Engineer: The target is the transcriptional regulator SlyA from Planctomycetia.

Target sequence: MLQYDFENSLGYWLTTTHQSYMRLFNERLAPHGITFRQAQLLGWLAIDGPMSQTELAARMLVEPPSLVGILDRAEQAKLIERRPCPNDRRVKQIHALPSAKKTWKQIAEVGREIRKQAMEGLTENEIRTLQRLLVKVRENVSPQTADTR

Starting minibinder: SLTVEELQKLIEDRLDRAVEELKANGAPPDVIREAERAEALFNEYGVDTPFGREMARLAMELYEKYN

Structure prediction before any mutation:
Amino acid sequence: MLQYDFENSLGYWLTTTHQSYMRLFNERLAPHGITFRQAQLLGWLAIDGPMSQTELAARMLVEPPSLVGILDRAEQAKLIERRPCPNDRRVKQIHALPSAKKTWKQIAEVGREIRKQAMEGLTENEIRTLQRLLVKVRENVSPQTADTR
Amino acid sequence: SLTVEELQKLIEDRLDRAVEELKANGAPPDVIREAERAEALFNEYGVDTPFGREMARLAMELYEKYN
Repeated sequence: MLQYDFENSLGYWLTTTHQSYMRLFNERLAPHGITFRQAQLLGWLAIDGPMSQTELAARMLVEPPSLVGILDRAEQAKLIERRPCPNDRRVKQIHALPSAKKTWKQIAEVGREIRKQAMEGLTENEIRTLQRLLVKVRENVSPQTADTR
Repeated sequence: SLTVEELQKLIEDRLDRAVEELKANGAPPDVIREAERAEALFNEYGVDTPFGREMARLAMELYEKYN
């Protein structure tokens, strides 16, 4: 049986690193009743403002049907609501409610602590290089940005 | 002297008030949105990073300009 060469698999390292990061987020957020997916949802709304379910799914890199349950739970928790778009009343936009600001601050604090832990033992130059390299890799495997402007 | 965490919370509270005052005073919607974005990014990056400090500065500049 051939043994898979994990050291030469960029995809293996990207996938397992992401899974470890997400697991740690979930563990640190669980006492607050928040999942990583809810944290992503609230982060995008806090930073980019209200948006449609399709726009949010694109930012979260999930299919729109996968987002339905996440949105329903967030709405039940009074963190978001759906409102008609001012520029097109047929489009519903997802809005963070005022209670979501406190929740976002808790998530952001956890995120800053996890980022510090993840970067432990790295110099500032190594951190900048890692981020630059990850951006380049993501660009290489993403749809061309010319289609978005 | 304030710890990083204490300073972080102080700035968070100040930015909350600034954004609420922009809304209450009827600042243009795009100014409010940009201040909210800067606030959210400050919360994410924190006072102990150059980008976080720049976001706090931007939010306060918007507040002072349209206050």

Analyst: Every structure and effect here comes from comparing computer predictions, and none is measured.

Engineer: The first variant combines E12Y, E44Q and Y45R. Binder Glu12 rests against target Lys105, Glu44's backbone hydrogen-bonds to target Arg115, and Tyr45 grazes target Arg112 and Arg115. Should we expect improvement?

Analyst: No, expect a steep decline, with no reliable placement on the target. Removing two acids and adding an arginine may suit this basic surface poorly, though the effects cannot be separated.

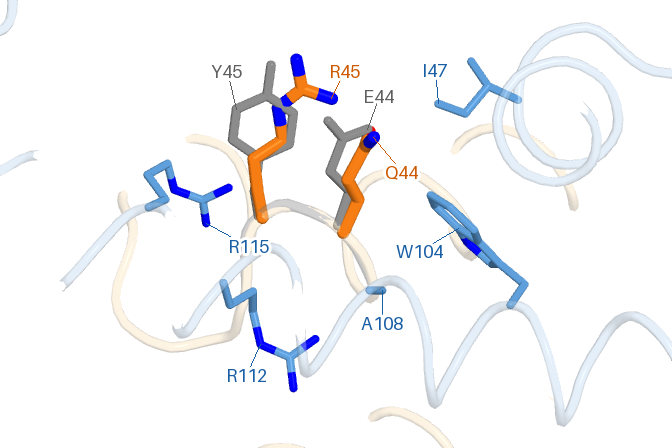
E44Q and Y45R overlaid on the starting pose near target Trp104, Arg112 and Arg115, with old side chains gray, new ones orange and target residues blue. Here and below, any dashes link polar atoms that lie close in one sampled model; the description keeps to bonds found in a majority of the models.

Engineer: Binder Arg37 lies against target Ile47, hydrogen-bonds to its backbone and forms a salt bridge with Asp48. What does R37P do to complex formation?

Analyst: It is predicted to be strongly disfavoured, and the binding position becomes uncertain. Proline can supply neither polar interaction and probably distorts the binder's second helix.

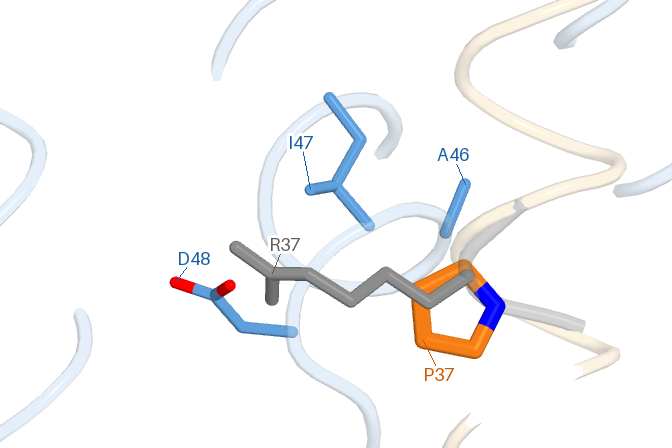
R37P overlaid on the starting pose beside target Ala46, Ile47 and Asp48.

Engineer: Binder Asp16 pairs with target Lys101 and Lys105, Glu39 pairs with Lys101, and Asn43's backbone hydrogen-bonds to target Arg112. Would a variant with D16E, E39Q and N43Q be preferred?

Analyst: No, the current lead is predicted to bind far better. The variant finds no dependable pose. The substitutions look conservative, but one removes a charge and two lengthen side chains, which may upset the fit around the lysines.

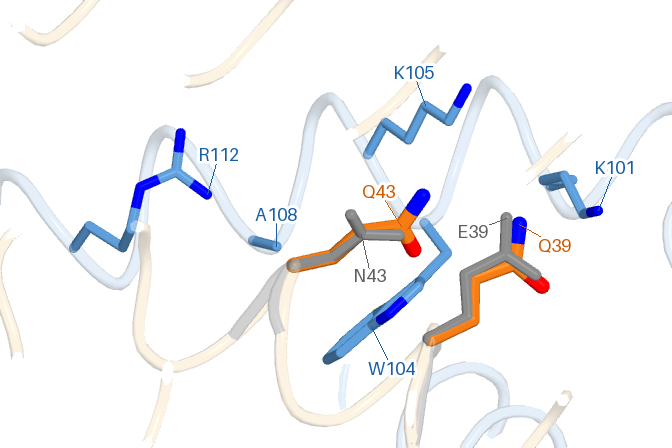
N43Q and E39Q overlaid on the starting pose near target Lys101, Lys105 and Arg112.

Engineer: Do D16L, E44D and Y45H give better affinity? They replace the binder's aspartate between two target lysines and both its residues beside target Arg115.

Analyst: No, predicted affinity is much poorer, with no trustworthy arrangement of the complex. Leucine cannot form Asp16's salt bridges, which is one possible cause among the three changes.

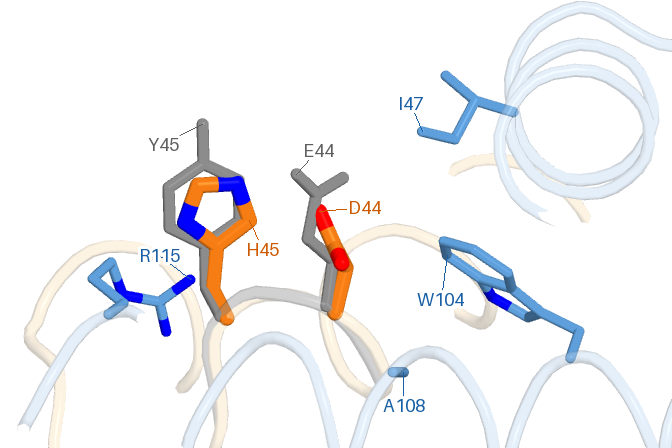
E44D and Y45H overlaid on the starting pose near target Trp104, Ala108 and Arg115.

Engineer: Binder Tyr45 only brushes target Arg112 and Arg115. Does Y45K alone strengthen or weaken binding?

Analyst: It is predicted to weaken it greatly, leaving the pose unresolved. With so little contact to lose, a plausible cause is repulsion between the new lysine and those arginines.

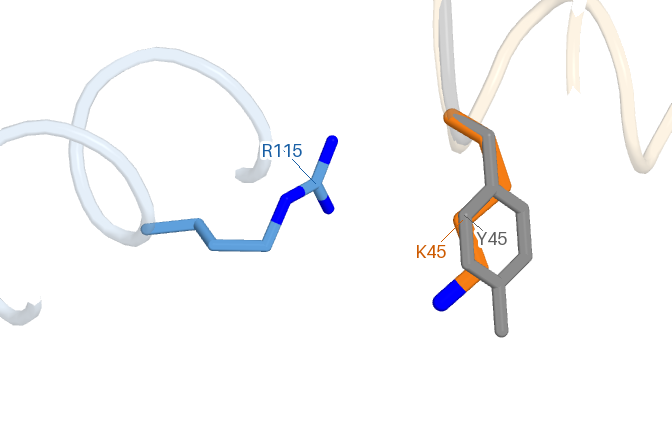
Y45K overlaid on the starting pose beside target Arg115.

Engineer: How do E12Q, D16T and R33T affect the bound state? Binder Glu12 and Asp16 face the target lysines, while Arg33 hydrogen-bonds to the backbone of target Ala46 and Ile47 and lies against Gly49.

Analyst: It is predicted to be heavily destabilised, and no convincing pose emerges. Threonine is probably too short to replace Arg33, and two favourable negative charges disappear as well.

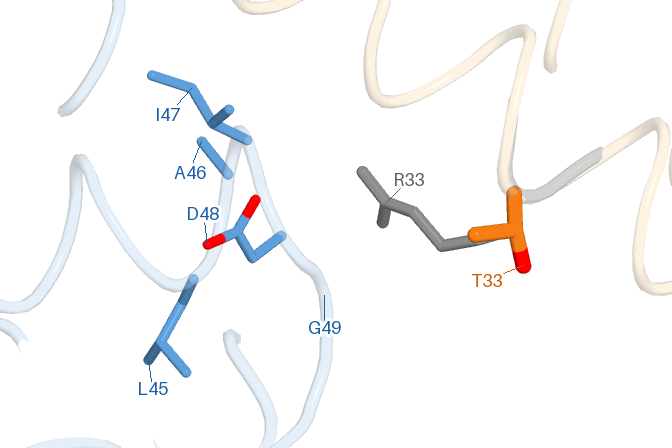
R33T overlaid on the starting pose near target Ala46, Ile47 and Gly49.

Engineer: Binder Pro50, in the third helix, makes no lasting contact with the target. Should P50E improve the binder?

Analyst: Yes, a clear improvement is expected, and this variant becomes the current lead. Glu50 makes no lasting contact either, so contacts do not explain the gain. A more negative binder might suit the basic site, but that is speculation.

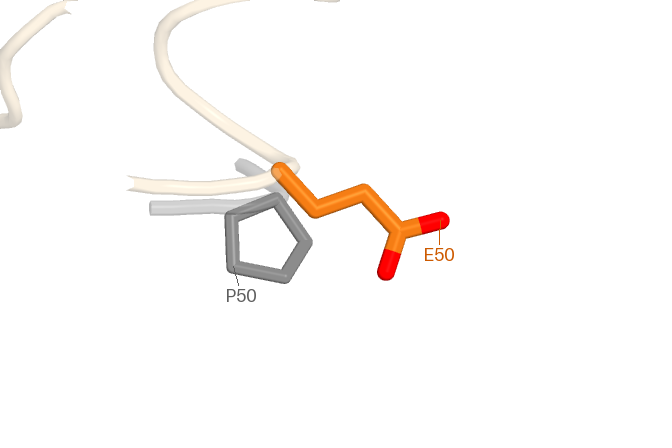
P50E, with no target residue near enough to be drawn.

Engineer: Now take D13N, R33A and E39I. Binder Asp13 skims target Lys105, Arg33 holds the backbone of target Ala46 and Ile47, and Glu39 pairs with target Lys101. What happens to complex formation?

Analyst: It is predicted to be sharply disfavoured, with no credible placement. Alanine and isoleucine cannot reproduce those polar interactions, so the binder may lose its hold in two places.

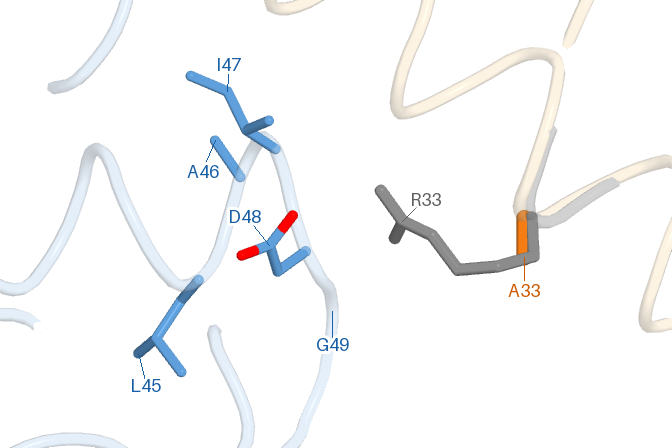
R33A overlaid on the lead's pose near target Ala46, Ile47 and Gly49.

Engineer: Would L10A, R14M and E44W together be preferred? Binder Leu10 and Arg14 have no steady target contacts, and in the current lead Glu44 rests on target Trp104.

Analyst: Yes, this variant is predicted to bind far better and becomes the current lead, retaining P50E. Trp44 packs against target Phe25, Trp104, Ile107, Ala108, Gly111 and Arg115. Its backbone hydrogen-bonds to Arg115, while binder Tyr45 loses such a bond.

Ala10 and Met14 stay clear of the target. The broad indole ring covering a largely nonpolar patch is a likely contributor, although this variant cannot divide the credit.

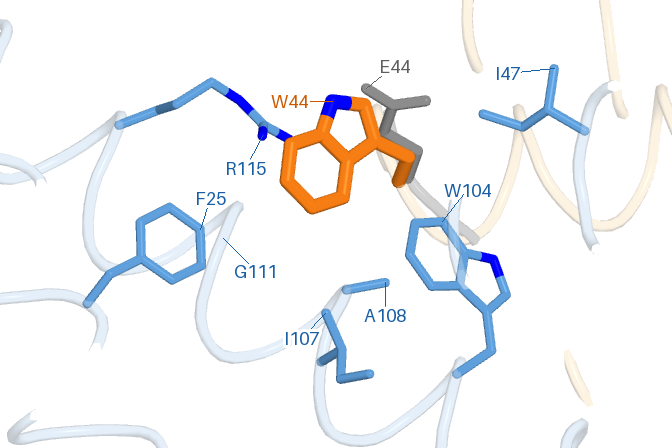
E44W among target Phe25, Trp104, Ile107, Ala108, Gly111 and Arg115.

Engineer: Do R33K, N43Q and W44Y give better affinity? Binder Arg33 bonds to the target backbone, Asn43's backbone bonds to target Arg112, and Trp44 covers that patch.

Analyst: No, predicted affinity is far poorer. Lys33 loses the backbone bonds and merely grazes target Asp48, and Tyr44 packs only against Trp104 and Arg115. Gln43 adds a hydrogen bond to Trp104 and contact with Lys105, apparently without compensating. Keeping the charge or aromatic character may not preserve the fit.

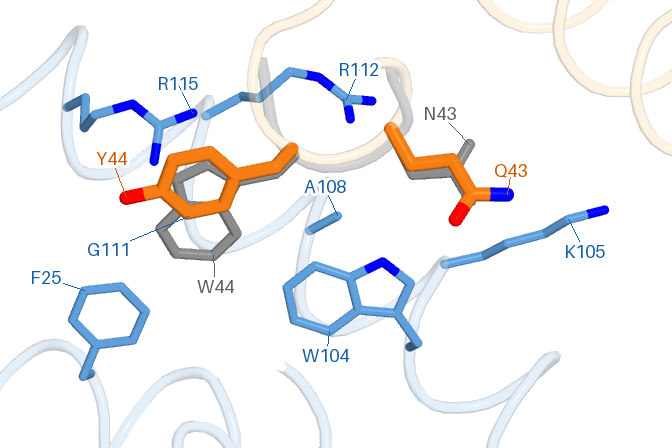
W44Y and N43Q near target Phe25, Trp104, Lys105, Arg112 and Arg115.

Engineer: Binder Gln8 leans on target Arg112, Trp44 occupies the nonpolar patch, and Gly46, in a loop, brushes Arg112. Do Q8Y, W44D and G46H strengthen or weaken binding?

Analyst: They are predicted to weaken it severely, and the pose is no longer dependable. A small, charged aspartate seems ill suited to that patch, and replacing glycine could strain the loop.

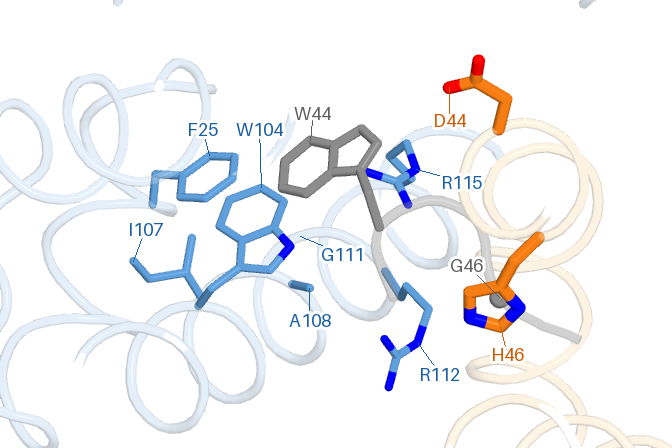
W44D and G46H overlaid on the lead's pose near target Phe25, Trp104, Arg112 and Arg115.

Engineer: What is the impact of R37Y on the bound state? Binder Arg37 still engages target Ile47 and Asp48.

Analyst: The modelled complex is greatly destabilised. Tyr37 only lies against target Gly49, with no salt bridge or backbone bond. Binder Arg33 also loses its hold on target Ala46, Ile47 and Gly49, suggesting that Arg37 helps position its neighbour.

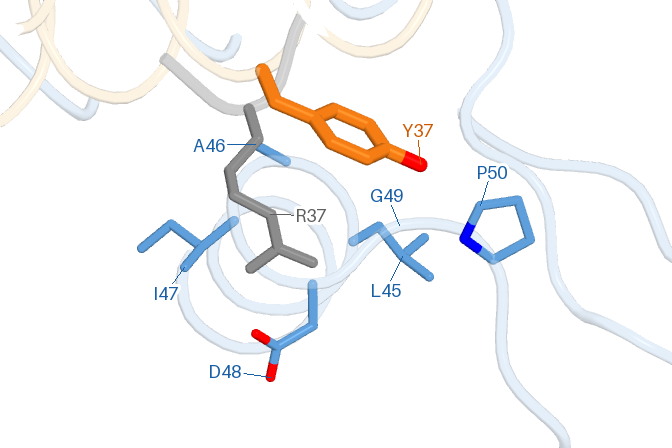
R37Y near target Ala46, Ile47, Asp48 and Gly49.

Engineer: Should we expect improvement from Q8T, E39Q and A40R? Binder Gln8 touches target Arg112, and Glu39 pairs with Lys101. Ala40 sits against target Ala46 and Ile47, its backbone bonding to Trp104.

Analyst: No, expect a large decline, with no well-defined pose. Arginine may be too bulky for Ala40's spot, although losing the Lys101 salt bridge could also matter.

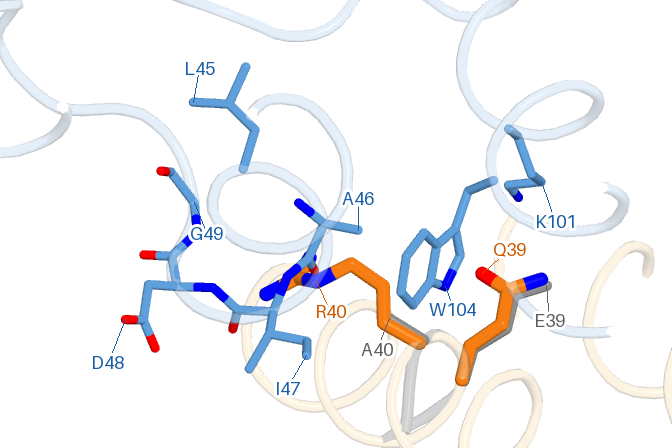
A40R and E39Q overlaid on the lead's pose near target Ala46, Ile47, Lys101 and Trp104.

Engineer: In the current lead, binder Glu12 forms a salt bridge with target Arg112, while Arg33 and Arg37 grip the target from Ala46 to Gly49. How do E12D, R33Q and R37Y affect complex formation?

Analyst: It is predicted to be strongly disfavoured, and the binder adopts a different pose. Asp12 has no steady partner, Gln33 meets target Lys102, and Tyr37 rests on Lys101 and Trp104. The two arginines probably help set the binder's orientation.

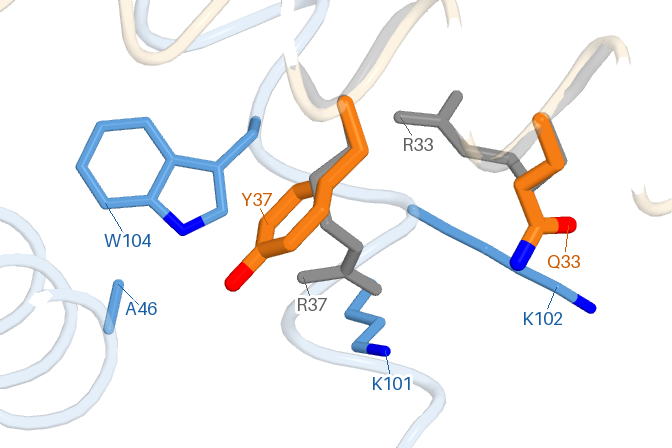
R37Y and R33Q near target Lys101, Lys102 and Trp104, with the old binder overlaid on the variant's pose.

Engineer: Would W44Y alone be preferred? Binder Trp44 spans the patch from target Phe25 to Arg115.

Analyst: No, the current lead is predicted to bind plainly better. Tyr44 keeps its contacts with target Trp104 and Arg115, including the backbone bond, but loses Phe25, Ile107, Ala108 and Gly111. This isolates position 44 and suggests that tryptophan's larger ring system matters.

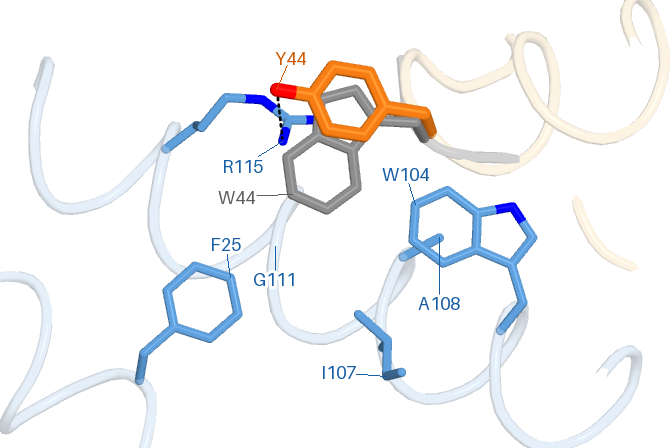
W44Y among target Phe25, Trp104, Ile107, Ala108, Gly111 and Arg115.

Engineer: Binder Glu36 skims target Ala46, Arg37 engages Ile47 and Asp48, and Leu41 packs against Ile47. Do E36Y, R37I and L41I give better affinity?

Analyst: No, predicted affinity is much poorer, and the pose shifts. Tyr36 and Ile41 have no lasting contacts, Ile37 only grazes target Ala46 and Ile47, and binder Arg33 loses its backbone bonds. Binder Glu5 leaves the like-charged target Glu109, but that relief seems small beside the lost grip.

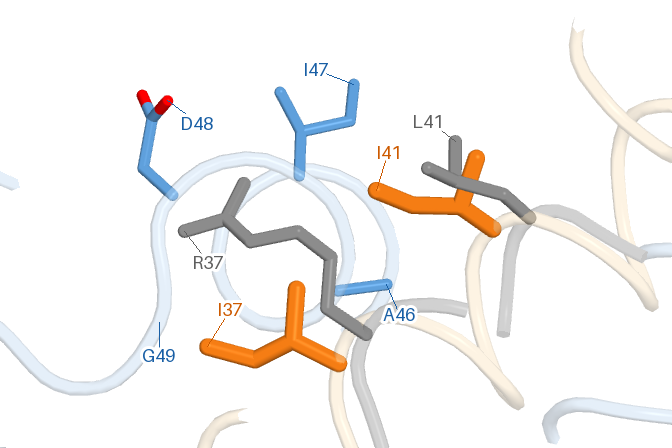
R37I and L41I near target Ala46, Ile47, Asp48 and Gly49.

Engineer: Binder Val19, in the first helix, has no steady target contact. Does V19Y strengthen or weaken binding?

Analyst: Neither; predicted binding stays about the same, so the current lead stands. Tyr19 just reaches target Lys101, while binder Ala40 loses contact with Ile47. A glancing touch at the rim apparently adds little.

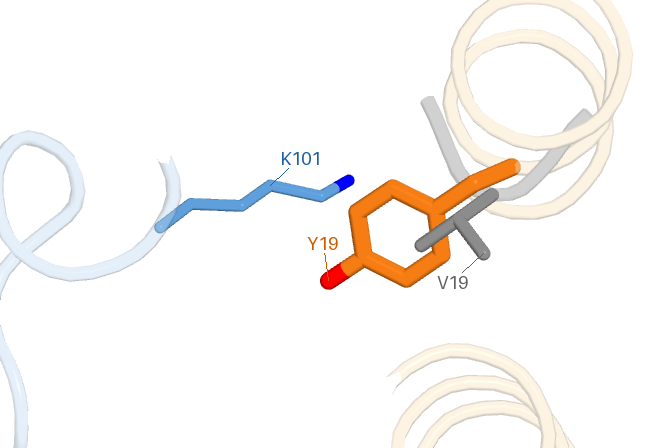
V19Y beside target Lys101.

Engineer: How does Y45Q affect the bound state? Binder Tyr45 lightly touches target Arg112 and Arg115.

Analyst: It is predicted to be essentially unaltered, and the substitution is not kept. Gln45 makes the same light contacts, so the ring seems dispensable. That fits lysine's charge being the earlier problem, although Y45K was made in a binder lacking Trp44.

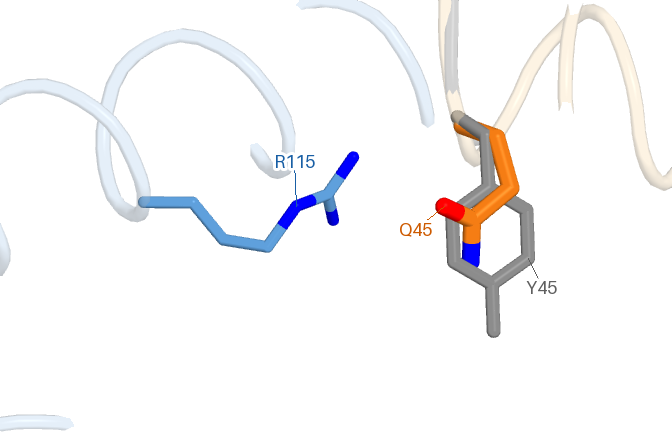
Y45Q beside target Arg115.

Engineer: Should Q8Y, R33L and A40F improve the binder? Its Gln8 leans on target Arg112, Arg33 bonds to the target backbone, and Ala40 nestles against target Ala46 and Ile47.

Analyst: No, expect a large decline. Tyr8 gains a hydrogen bond to target Arg112, but binder Glu12 trades its salt bridge there for packing on Lys105. Leu33 has no steady contact, and Phe40 meets target Gly43, Ala46 and Trp104 but not Ile47. The lost polar interactions probably outweigh the new contacts.

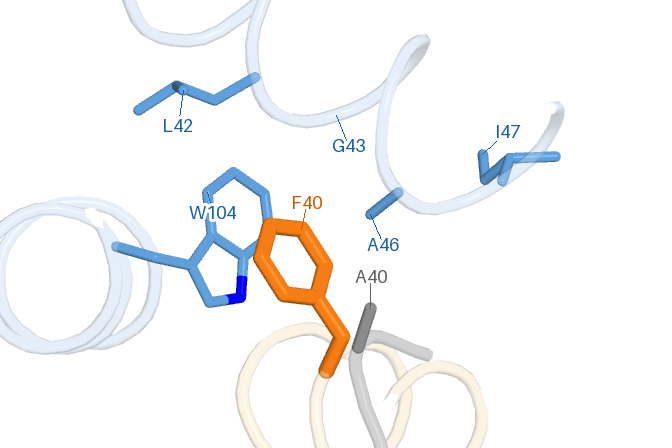
A40F near target Gly43, Ala46, Ile47 and Trp104.

Engineer: Which design is best overall?

Analyst: The current lead, carrying L10A, R14M, E44W and P50E. It is predicted to bind far better than the starting design, with a confidently modelled interface.

Its sequence: SLTVEELQKAIEDMLDRAVEELKANGAPPDVIREAERAEALFNWYGVDTEFGREMARLAMELYEKYN

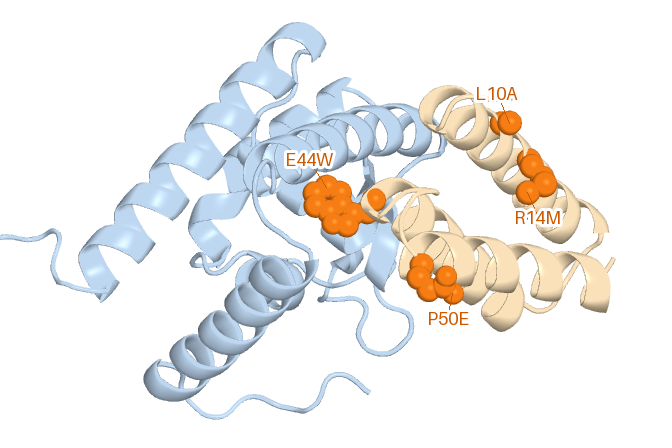
The whole final complex, with the target pale blue, the binder pale orange and side chains that differ from the start as orange spheres.

Engineer: What does this target want from a binder?

Analyst: The predictions favour tryptophan at binder position 44, covering the patch around target Phe25, Trp104 and Ile107. They also favour arginines at binder positions 33 and 37, bonding to the backbone of target Ala46 and Ile47, with Arg37 also pairing with Asp48. Single substitutions support Trp44 and Arg37, whereas Arg33 changes only in combinations.

Combined variants likewise suggest keeping the binder's small Ala40 and nonpolar Leu41 against target Ile47, and its acidic Glu12, Asp16 and Glu39 opposite target Arg112, Lys105 and Lys101. Glutamate is favoured over proline at binder position 50, for unclear reasons.

The predictions argue against a smaller side chain at binder position 44, replacing either anchoring arginine, or removing the acids that face the target's basic residues. Bulk at position 40 and positive charge at 45 also look risky.